The target was a DUF1566 domain-containing protein from Acinetobacter.

Target sequence: MSNIGINELDQGIWTDPNTGLIWARISIGQEWINGQCIGDAQEFNWDDANHACQGFRLAGFSDWRLPTREELETIKDGCYPEKMLFQPQGDSRVYWSSSVNDCNVDTAWYVHFGNDYSHPYYKYNDTFYVRAVR

Starting nanobody, numbered sequentially along the chain: QVQLQESGGGLVQAGGSLRLSCAASGTISNIFEAGWYRQAPGKEREFVATIIGEGSTFYADSVKGRFTISRDNAKNTVYLQMNSLKPEDTAVYYCAVSLGGKAATYYWGQGTQVTVSS

Folding the sequences together gives this model.
């Protein structure tokens, strides 16, 4: 039945059983070292957020991407205990999605996990955190 | 380098009203988001209401229809009008703001106590 394996959580990733998506347990800018999240998350404007995902490496994967708004929303509410899965734990956080606002393409959606809302904002006017998905 | 001054807390009977104020000062360029949060004893701090720079407002379900967030256009002051107060609204209320250009960084006030007696 069981094989010798490495617990994915110890590798800094989590597979959501409802979607099959694999989430980084750290924000880009942090490192997963010896089973722990080390360092501070980095903020990016929207274009840099996409590029940062392309360069992101974790748990032997190199195909990380910026999640869509809908994908981010699957992890923001009480469906999964995000505080236990995602590191570091802290105050409300604002994360970019890859979703461009159809009504104003100069804006893209972000998700505010602490305040439980999402909204479009200008891609180049501000910086937010990035949580990669694959 | 933002300093926040909360005021307006106190003791009120159930069904009553209070208005909280949060004045922001210091190096202020462009407020991305300003909001109110609360923490009751033994509980985690929870979101109450927020207003973002373009004027959209968001509320926790527990306060919708009773609380109203607003902003004074010129004074860098955010208000929380709290009506129909209930004992479960008893908490320390904190103001928090974030600035454009670094919107993920929040500045917090020291908090003001709101106590709603039954």
């Amino acid at each position: 039945m069981s094989n010798i394996g490495i617990n994915e959580l110890d590798q800094g990733i989590w597979t959501d059983p409802n979607t099959g998506l694999i989430w980084a347990r750290i924000s880009i800018g942090q490192e997963w070292i010896n089973g722990q999240c080390i360092g501070d998350a980095q903020e990016f404007n929207w274009d840099d957020a996409n590029h940062a995902c392309q360069g992101f490496r974790l748990a032997g994967f190199s195909d990380w991407r910026l999640p869509t708004r809908e994908e981010l929303e699957t992890i923001k509410d009480g469906c999964y205990p995000e505080k236990m899965l995602f590191q570091p734990q802290g105050d409300s956080r604002v994360y970019w999605s890859s979703s461009v606002n159809d009504c104003n393409v100069d804006t893209a959606w972000y998700v505010h996990f602490g305040n439980d809302y999402s909204h479009p904002y200008y891609k180049y006017n501000d910086t937010f955190y990035v949580r990669a998905v694959r | 380098q933002v300093q926040l001054q909360e005021s307006g807390g106190g003791l009120v009977q159930a069904g009553g009203s209070l208005r909280l104020s949060c004045a922001a000062s210091g190096t202020i360029s462009n407020i991305f988001e300003a909001g109110w949060y609360r923490q009751a004893p033994g509980k985690e701090r929870e979101f109450v209401a927020t207003i973002i720079g373009e004027g959209s407002t968001f509320y926790a379900d527990s306060v919708k229809g009773r609380f109203t967030i607003s902003r004074d256009n010129a004074k860098n002051t955010v208000y929380l009008q709290m009506n129909s107060l209930k004992p479960e609204d008893t908490a320390v209320y904190y103001c928090a703001v974030s600035l454009g250009g670094k919107a993920a960084t929040y500045y917090w006030g020291q908090g003001t106590q709101v106590t709603v007696s039954s």

All structures and outcomes here were computed by comparing predicted complexes, and none was measured.

The first candidate combined F32P in the binder's CDR1 with G101L in CDR3. F32 had rested against the target's Y110, Y121 and F128, while the backbone of G101 had hydrogen-bonded to the target's D126 and T127. The pair was expected to weaken the complex greatly, and no reliable binding arrangement emerged. Proline may have left the aromatic patch uncovered, or leucine may have hindered a loop that needed glycine's flexibility. The two effects could not be separated.

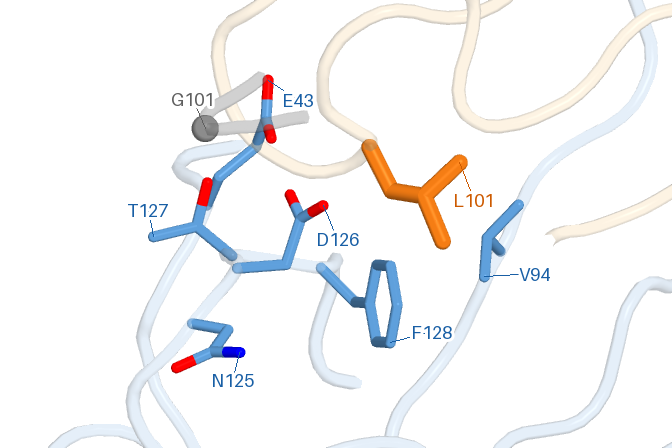
G101L, laid onto the earlier pose near target V94, D126, T127 and F128, with the old side chain gray, the new one orange and target residues blue. Throughout, dashed lines are the polar contacts of just the one model drawn; some don't hold up in repeat predictions, and the text doesn't count them.

The next replacement was I52L in CDR2, where isoleucine had lain against the target's Y117 and H119. Compared with the starting design, this variant was predicted to bind much more tightly, and it became the running best. Leucine kept the same partners. Elsewhere, binder F32 gained contact with target V94, and binder G101 lost its bond to target T127. Moving the side chain's branch one carbon outward perhaps improved the fit, although the contacts alone did not explain so large a gain.

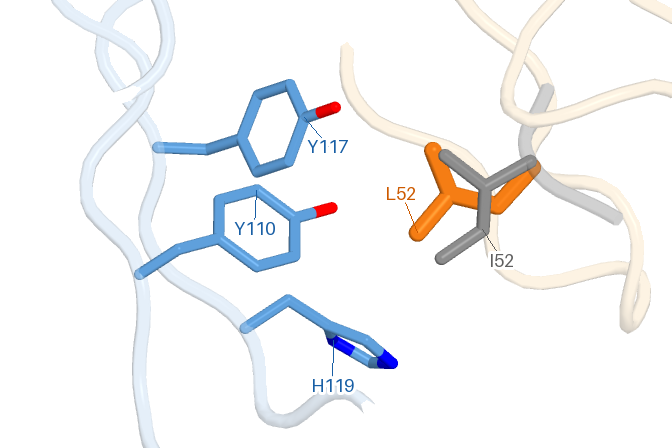
I52L beside target Y110, Y117 and H119.

L52F was then paired with A103G in CDR3. L52 had touched the target's Y117 and H119, and A103 its F128. With both replacements, the modelled complex was far less stable, so neither was kept. F52 retained only Y117, while G103 made backbone hydrogen bonds to target E43, D126 and T127. Binder F32 lost target V94, and binder E33 and Y37 each lost an interaction with target N115. The new bonds evidently did not compensate, but either replacement could have caused the disturbance.

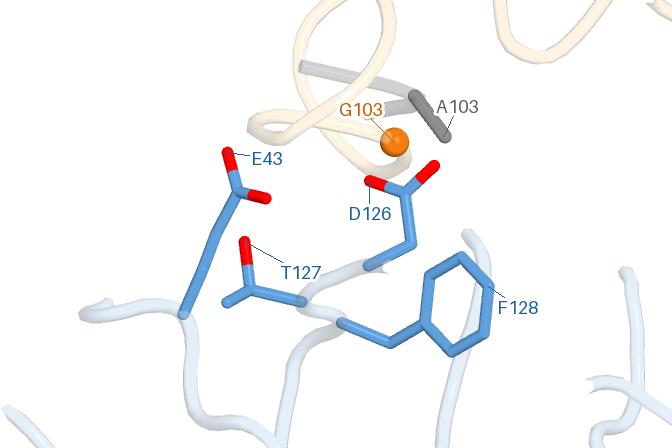
A103G with target E43, D126, T127 and F128.

Another candidate joined E33N in CDR1 to Y106T in CDR3. E33 had hydrogen-bonded to the target's H112, N115 and Y117, and Y106 had bonded to H112 while leaning on target S92. This variant was rated as strongly lowering predicted affinity and was set aside. Its position on the target became uncertain. Both new side chains were shorter, so they may have failed to reach the polar groups around H112.

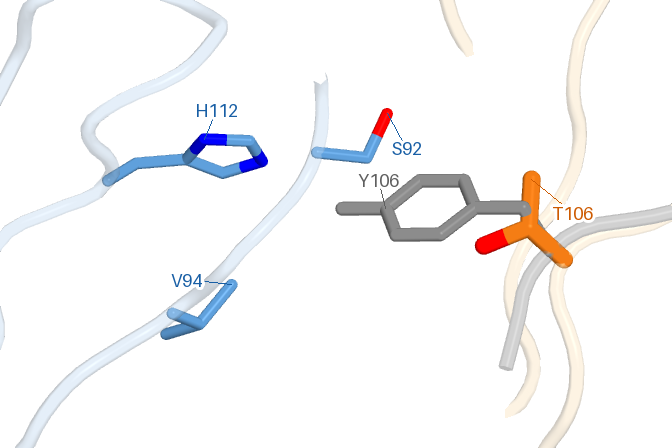
Y106T, superposed on the earlier pose, near target S92, V94 and H112.

E54D in CDR2 came with K102R in CDR3. E54 had formed a hydrogen bond with the target's H119, whereas K102 had only grazed the target's D126. Once both were adopted, the binder was predicted to hold the target more tightly, and this became the running best. D54 preserved the hydrogen bond, and R102 remained at the edge of the interface. Since both replacements conserved charge and contacts, this comparison could not say which mattered.

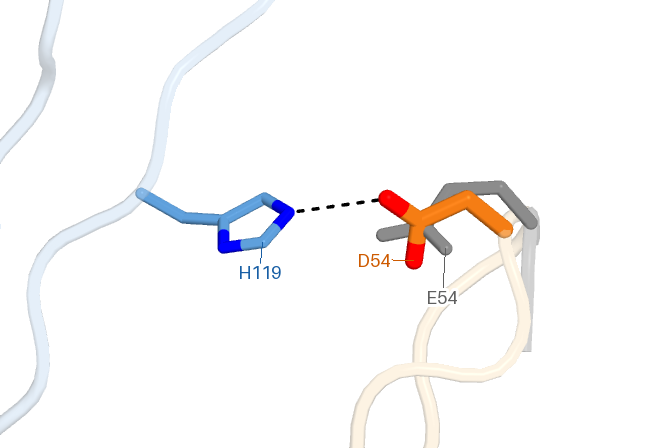
E54D next to target H119.

The reversal D54E replaced the aspartate bonded to target H119 and left binder R102 in place. The sequence containing it bound more loosely in the prediction, so D54 stayed. Glutamate still bonded to H119, but this isolated comparison favored aspartate. With one fewer methylene, aspartate may have offered the same acidic group in a better position or with less flexibility to surrender.

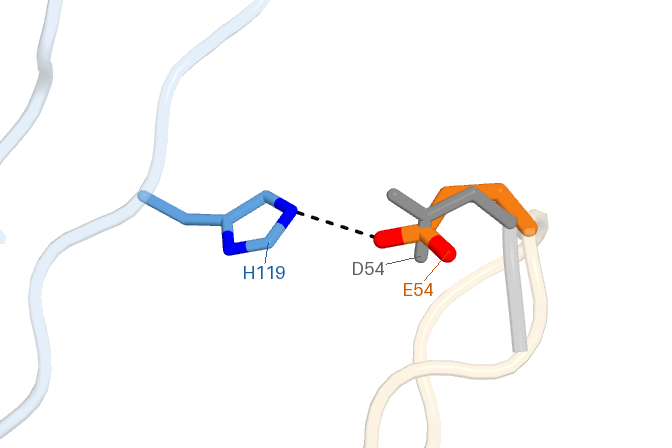
D54E next to target H119.

G101R replaced the CDR3 glycine whose backbone bonded to the target's D126. It was expected to weaken the complex severely and was dropped. No dependable placement of the binder was found, as had happened with the candidate containing G101L. Although arginine might seem a natural partner for aspartate, this position probably needed glycine's small size or its unusual backbone freedom.

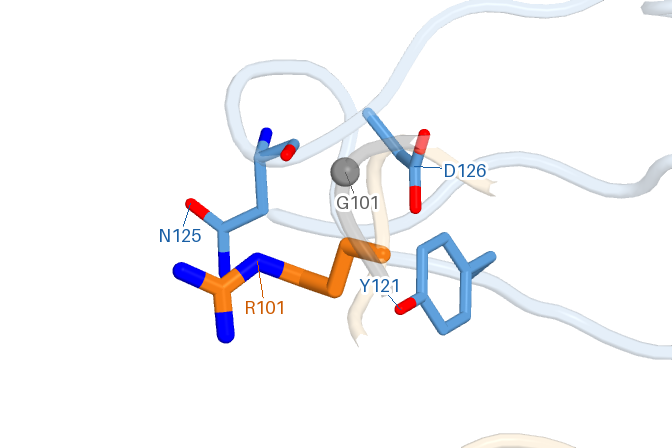
G101R, overlaid on the earlier pose, near target Y121, N125 and D126.

D54T and A104W were tested together. Binder D54 had bonded to the target's H119, and A104 in CDR3 had sat against the target's E43. One would expect this variant to bind far more weakly than the running best, which was retained. The prediction did not settle on a convincing complex. Threonine removed the acidic group, while tryptophan introduced a broad, rigid ring system, and either might have been responsible.

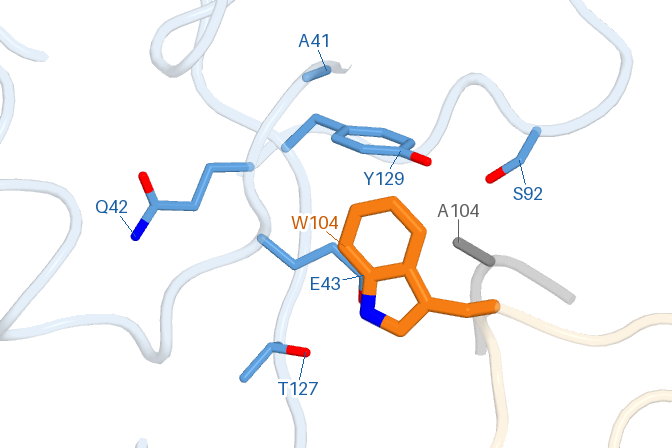
A104W, placed on the earlier pose, among target E43, S92, T127 and Y129.

The next candidate carried F32R and the CDR3 replacement G100A. F32 had covered the target's V94, Y110, Y121 and F128, while G100 had merely brushed the target's Y121 and D126. The resulting complex was computed to be much less stable, and the pair was discarded. R32 hydrogen-bonded to Y110 and still lay against Y121 and F128, but lost V94. A100 remained peripheral, and binder E33 gained packing against target Y117. Putting a charge in a largely nonpolar patch was a plausible cost, though alanine could also have strained the loop.

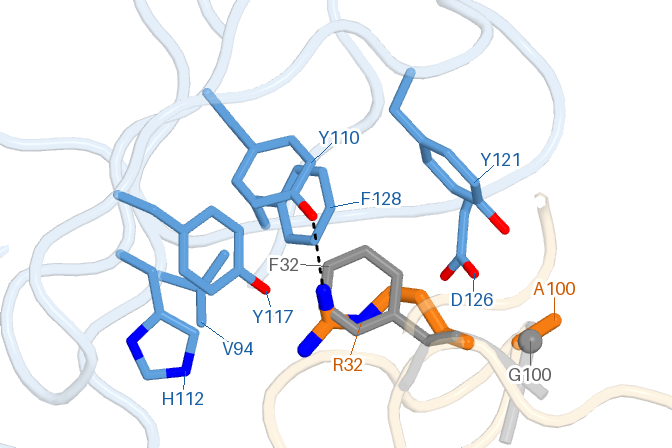
F32R and G100A with target V94, Y110, Y121, D126 and F128.

A104M replaced the small binder side chain that touched the target's E43. The variant was classed as enhancing predicted affinity and became the running best. Methionine kept E43 and also reached target V94, F128 and Y129, while binder F32 gave up V94 and binder A103 gave up F128. A long, flexible, nonpolar side chain apparently filled space that alanine had left open, and may have adapted to it more readily than tryptophan could.

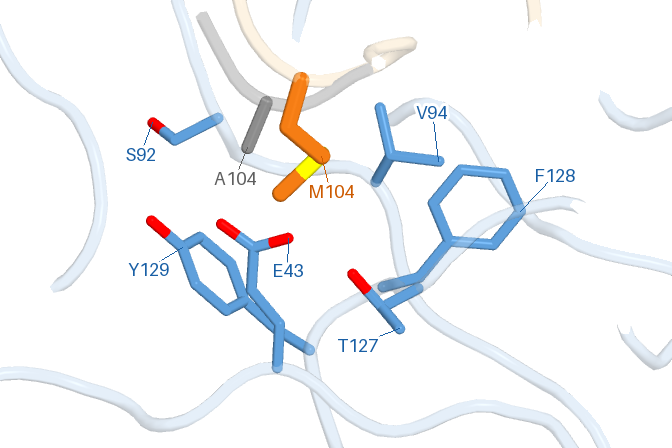
A104M among target E43, V94, F128 and Y129.

T50F altered a CDR2 threonine that lay against the target's Y117. With this replacement, the binder was predicted to bind far more loosely, so threonine remained. The variant had no well-defined docking position. Binder L52 and F58 already contacted the same tyrosine, and there was probably too little room for another ring.

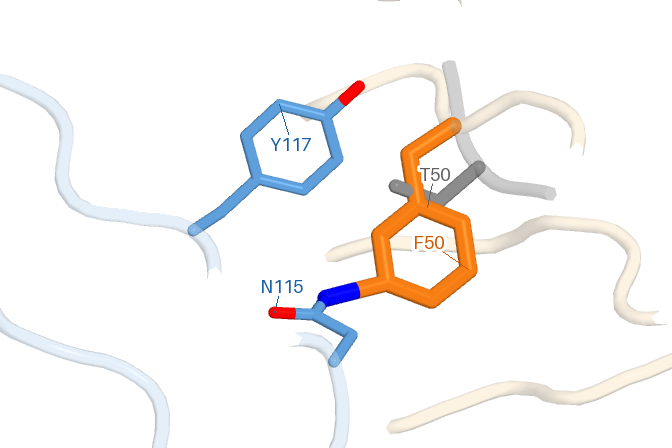
T50F near target N115 and Y117.

E33S replaced the binder glutamate that hydrogen-bonded to the target's H112, N115 and Y117. The sequence containing it bound much more weakly in the calculation and was not carried forward. Its placement could no longer be trusted. Serine lacked both the reach and the charge of glutamate, as had asparagine in the earlier pair, which suggested that this hydrogen-bond network anchored the binder.

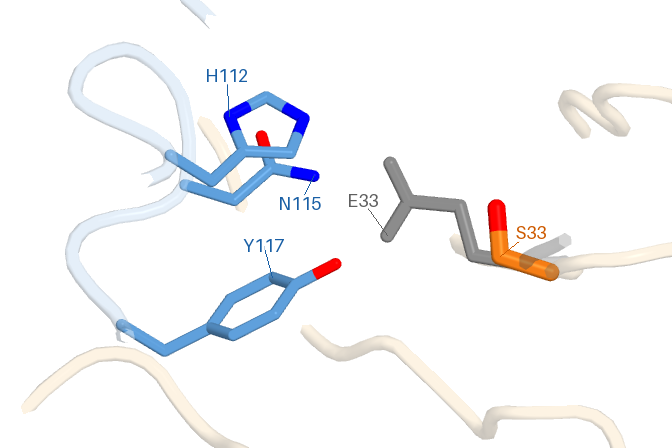
E33S, mapped onto the earlier pose, with target H112, N115 and Y117.

R102E reversed the charge of a binder residue that, in the running best, bonded to the target's D126 through its backbone. It was expected to leave the complex essentially unchanged, and R102 was retained. E102 made the same backbone bond. The side chain therefore seemed to contribute little, even with an acidic target residue nearby.

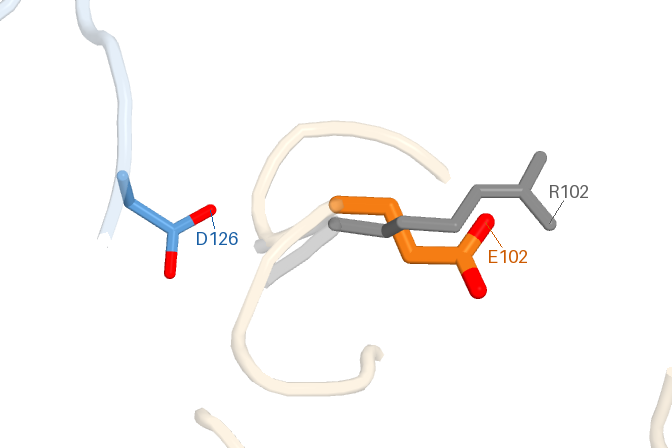
R102E beside target D126.

L52W replaced the binder leucine nestled against the target's Y117 and H119. Relative to the running best, one would expect much weaker binding, and leucine was kept. No credible bound arrangement was obtained. Together with the candidate containing L52F, this suggested a site suited to a medium-sized aliphatic side chain, with little room for aromatic rings.

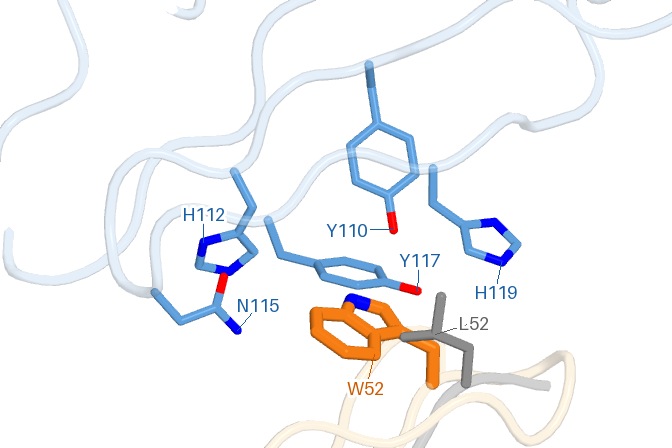
L52W near target Y110, H112, Y117 and H119.

A103L replaced a binder alanine that now both touched the target's D126 and bonded to it through the backbone. The predicted complex became far less stable, so the replacement was rejected. L103 made only glancing contact with target T127, and both it and its neighbor R102 lost their backbone bonds to D126. The larger side chain probably pushed this stretch of CDR3 away from the target.

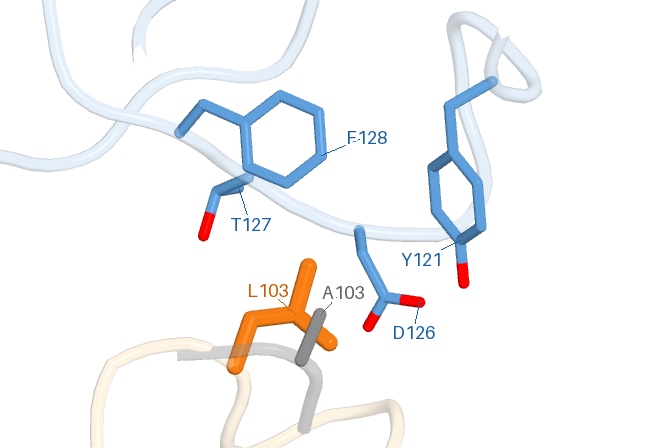
A103L with target Y121, D126, T127 and F128.

S56G in CDR2 was combined with R102K. S56 had just skimmed the target's H119, and the backbone of R102 had bonded to the target's D126. This variant was judged to roughly preserve predicted affinity, and the running best stood. G56 had no persistent target contact, while K102 kept the backbone bond. Both side chains appeared to matter little, consistent with D54 having supplied the earlier gain.

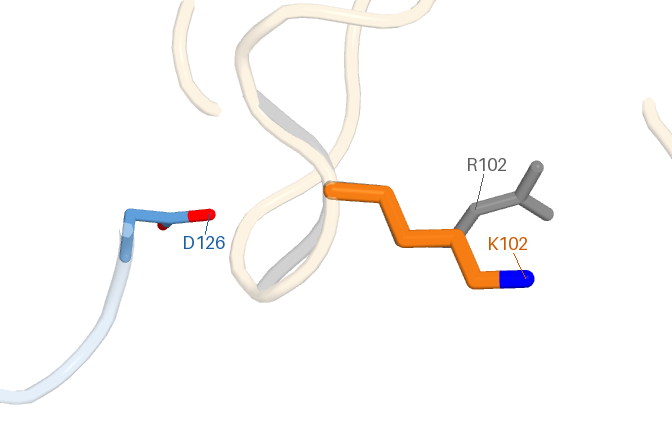
R102K beside target D126.

A103N put a polar side chain in place of the binder alanine that contacted and backbone-bonded to the target's D126. With it, the binder was predicted to bind much more loosely, and alanine stayed. N103 only grazed target E43. Binder positions 102 and 103 lost their bonds to D126, and binder M104 lost target Y129. Since polar asparagine and nonpolar leucine disrupted the same bonds, size was the likelier problem.

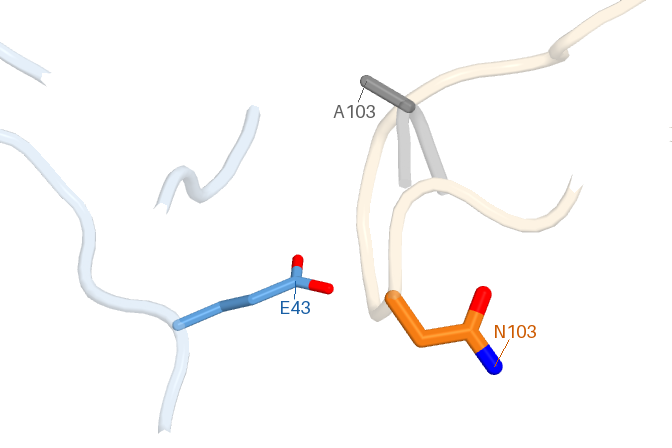
A103N near target E43, with the old binder laid onto the new pose.

The best design overall carried I52L, E54D, K102R and A104M. It had a confidently modelled interface and was predicted to bind far better than the starting nanobody.

Final sequence: QVQLQESGGGLVQAGGSLRLSCAASGTISNIFEAGWYRQAPGKEREFVATILGDGSTFYADSVKGRFTISRDNAKNTVYLQMNSLKPEDTAVYYCAVSLGGRAMTYYWGQGTQVTVSS

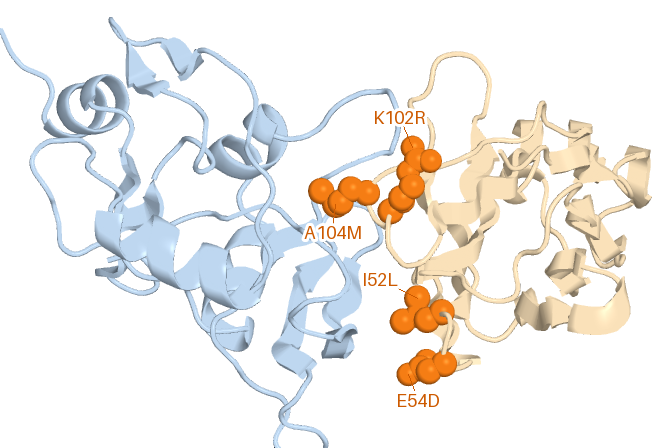
The whole final complex, with the target pale blue, the binder pale orange and side chains that differ from the start as orange spheres.

Taken together, the predictions favored a binder with glutamate at position 33 to bond with the target's H112, N115 and Y117, and phenylalanine at 32 against the target's Y110, Y121 and F128. Around target Y117 and H119, they favored a compact threonine at binder position 50, leucine at 52 and aspartate at 54. Binder Y37 and F47 at target N115, F58 at Y117, Y106 at H112, and R45 and W108 at Q89 and G90 completed the interface, although none was varied alone.

In CDR3, the predictions favored glycine at 101 and alanine at 103, apparently letting the backbone approach target D126, followed by a flexible methionine at 104 reaching target E43, V94, F128 and Y129. Position 102 tolerated either charge. The changes to avoid were shortening binder E33, placing aromatic rings at 50 or 52, and adding bulk at 101 or 103, with proline or arginine at 32 also suspect.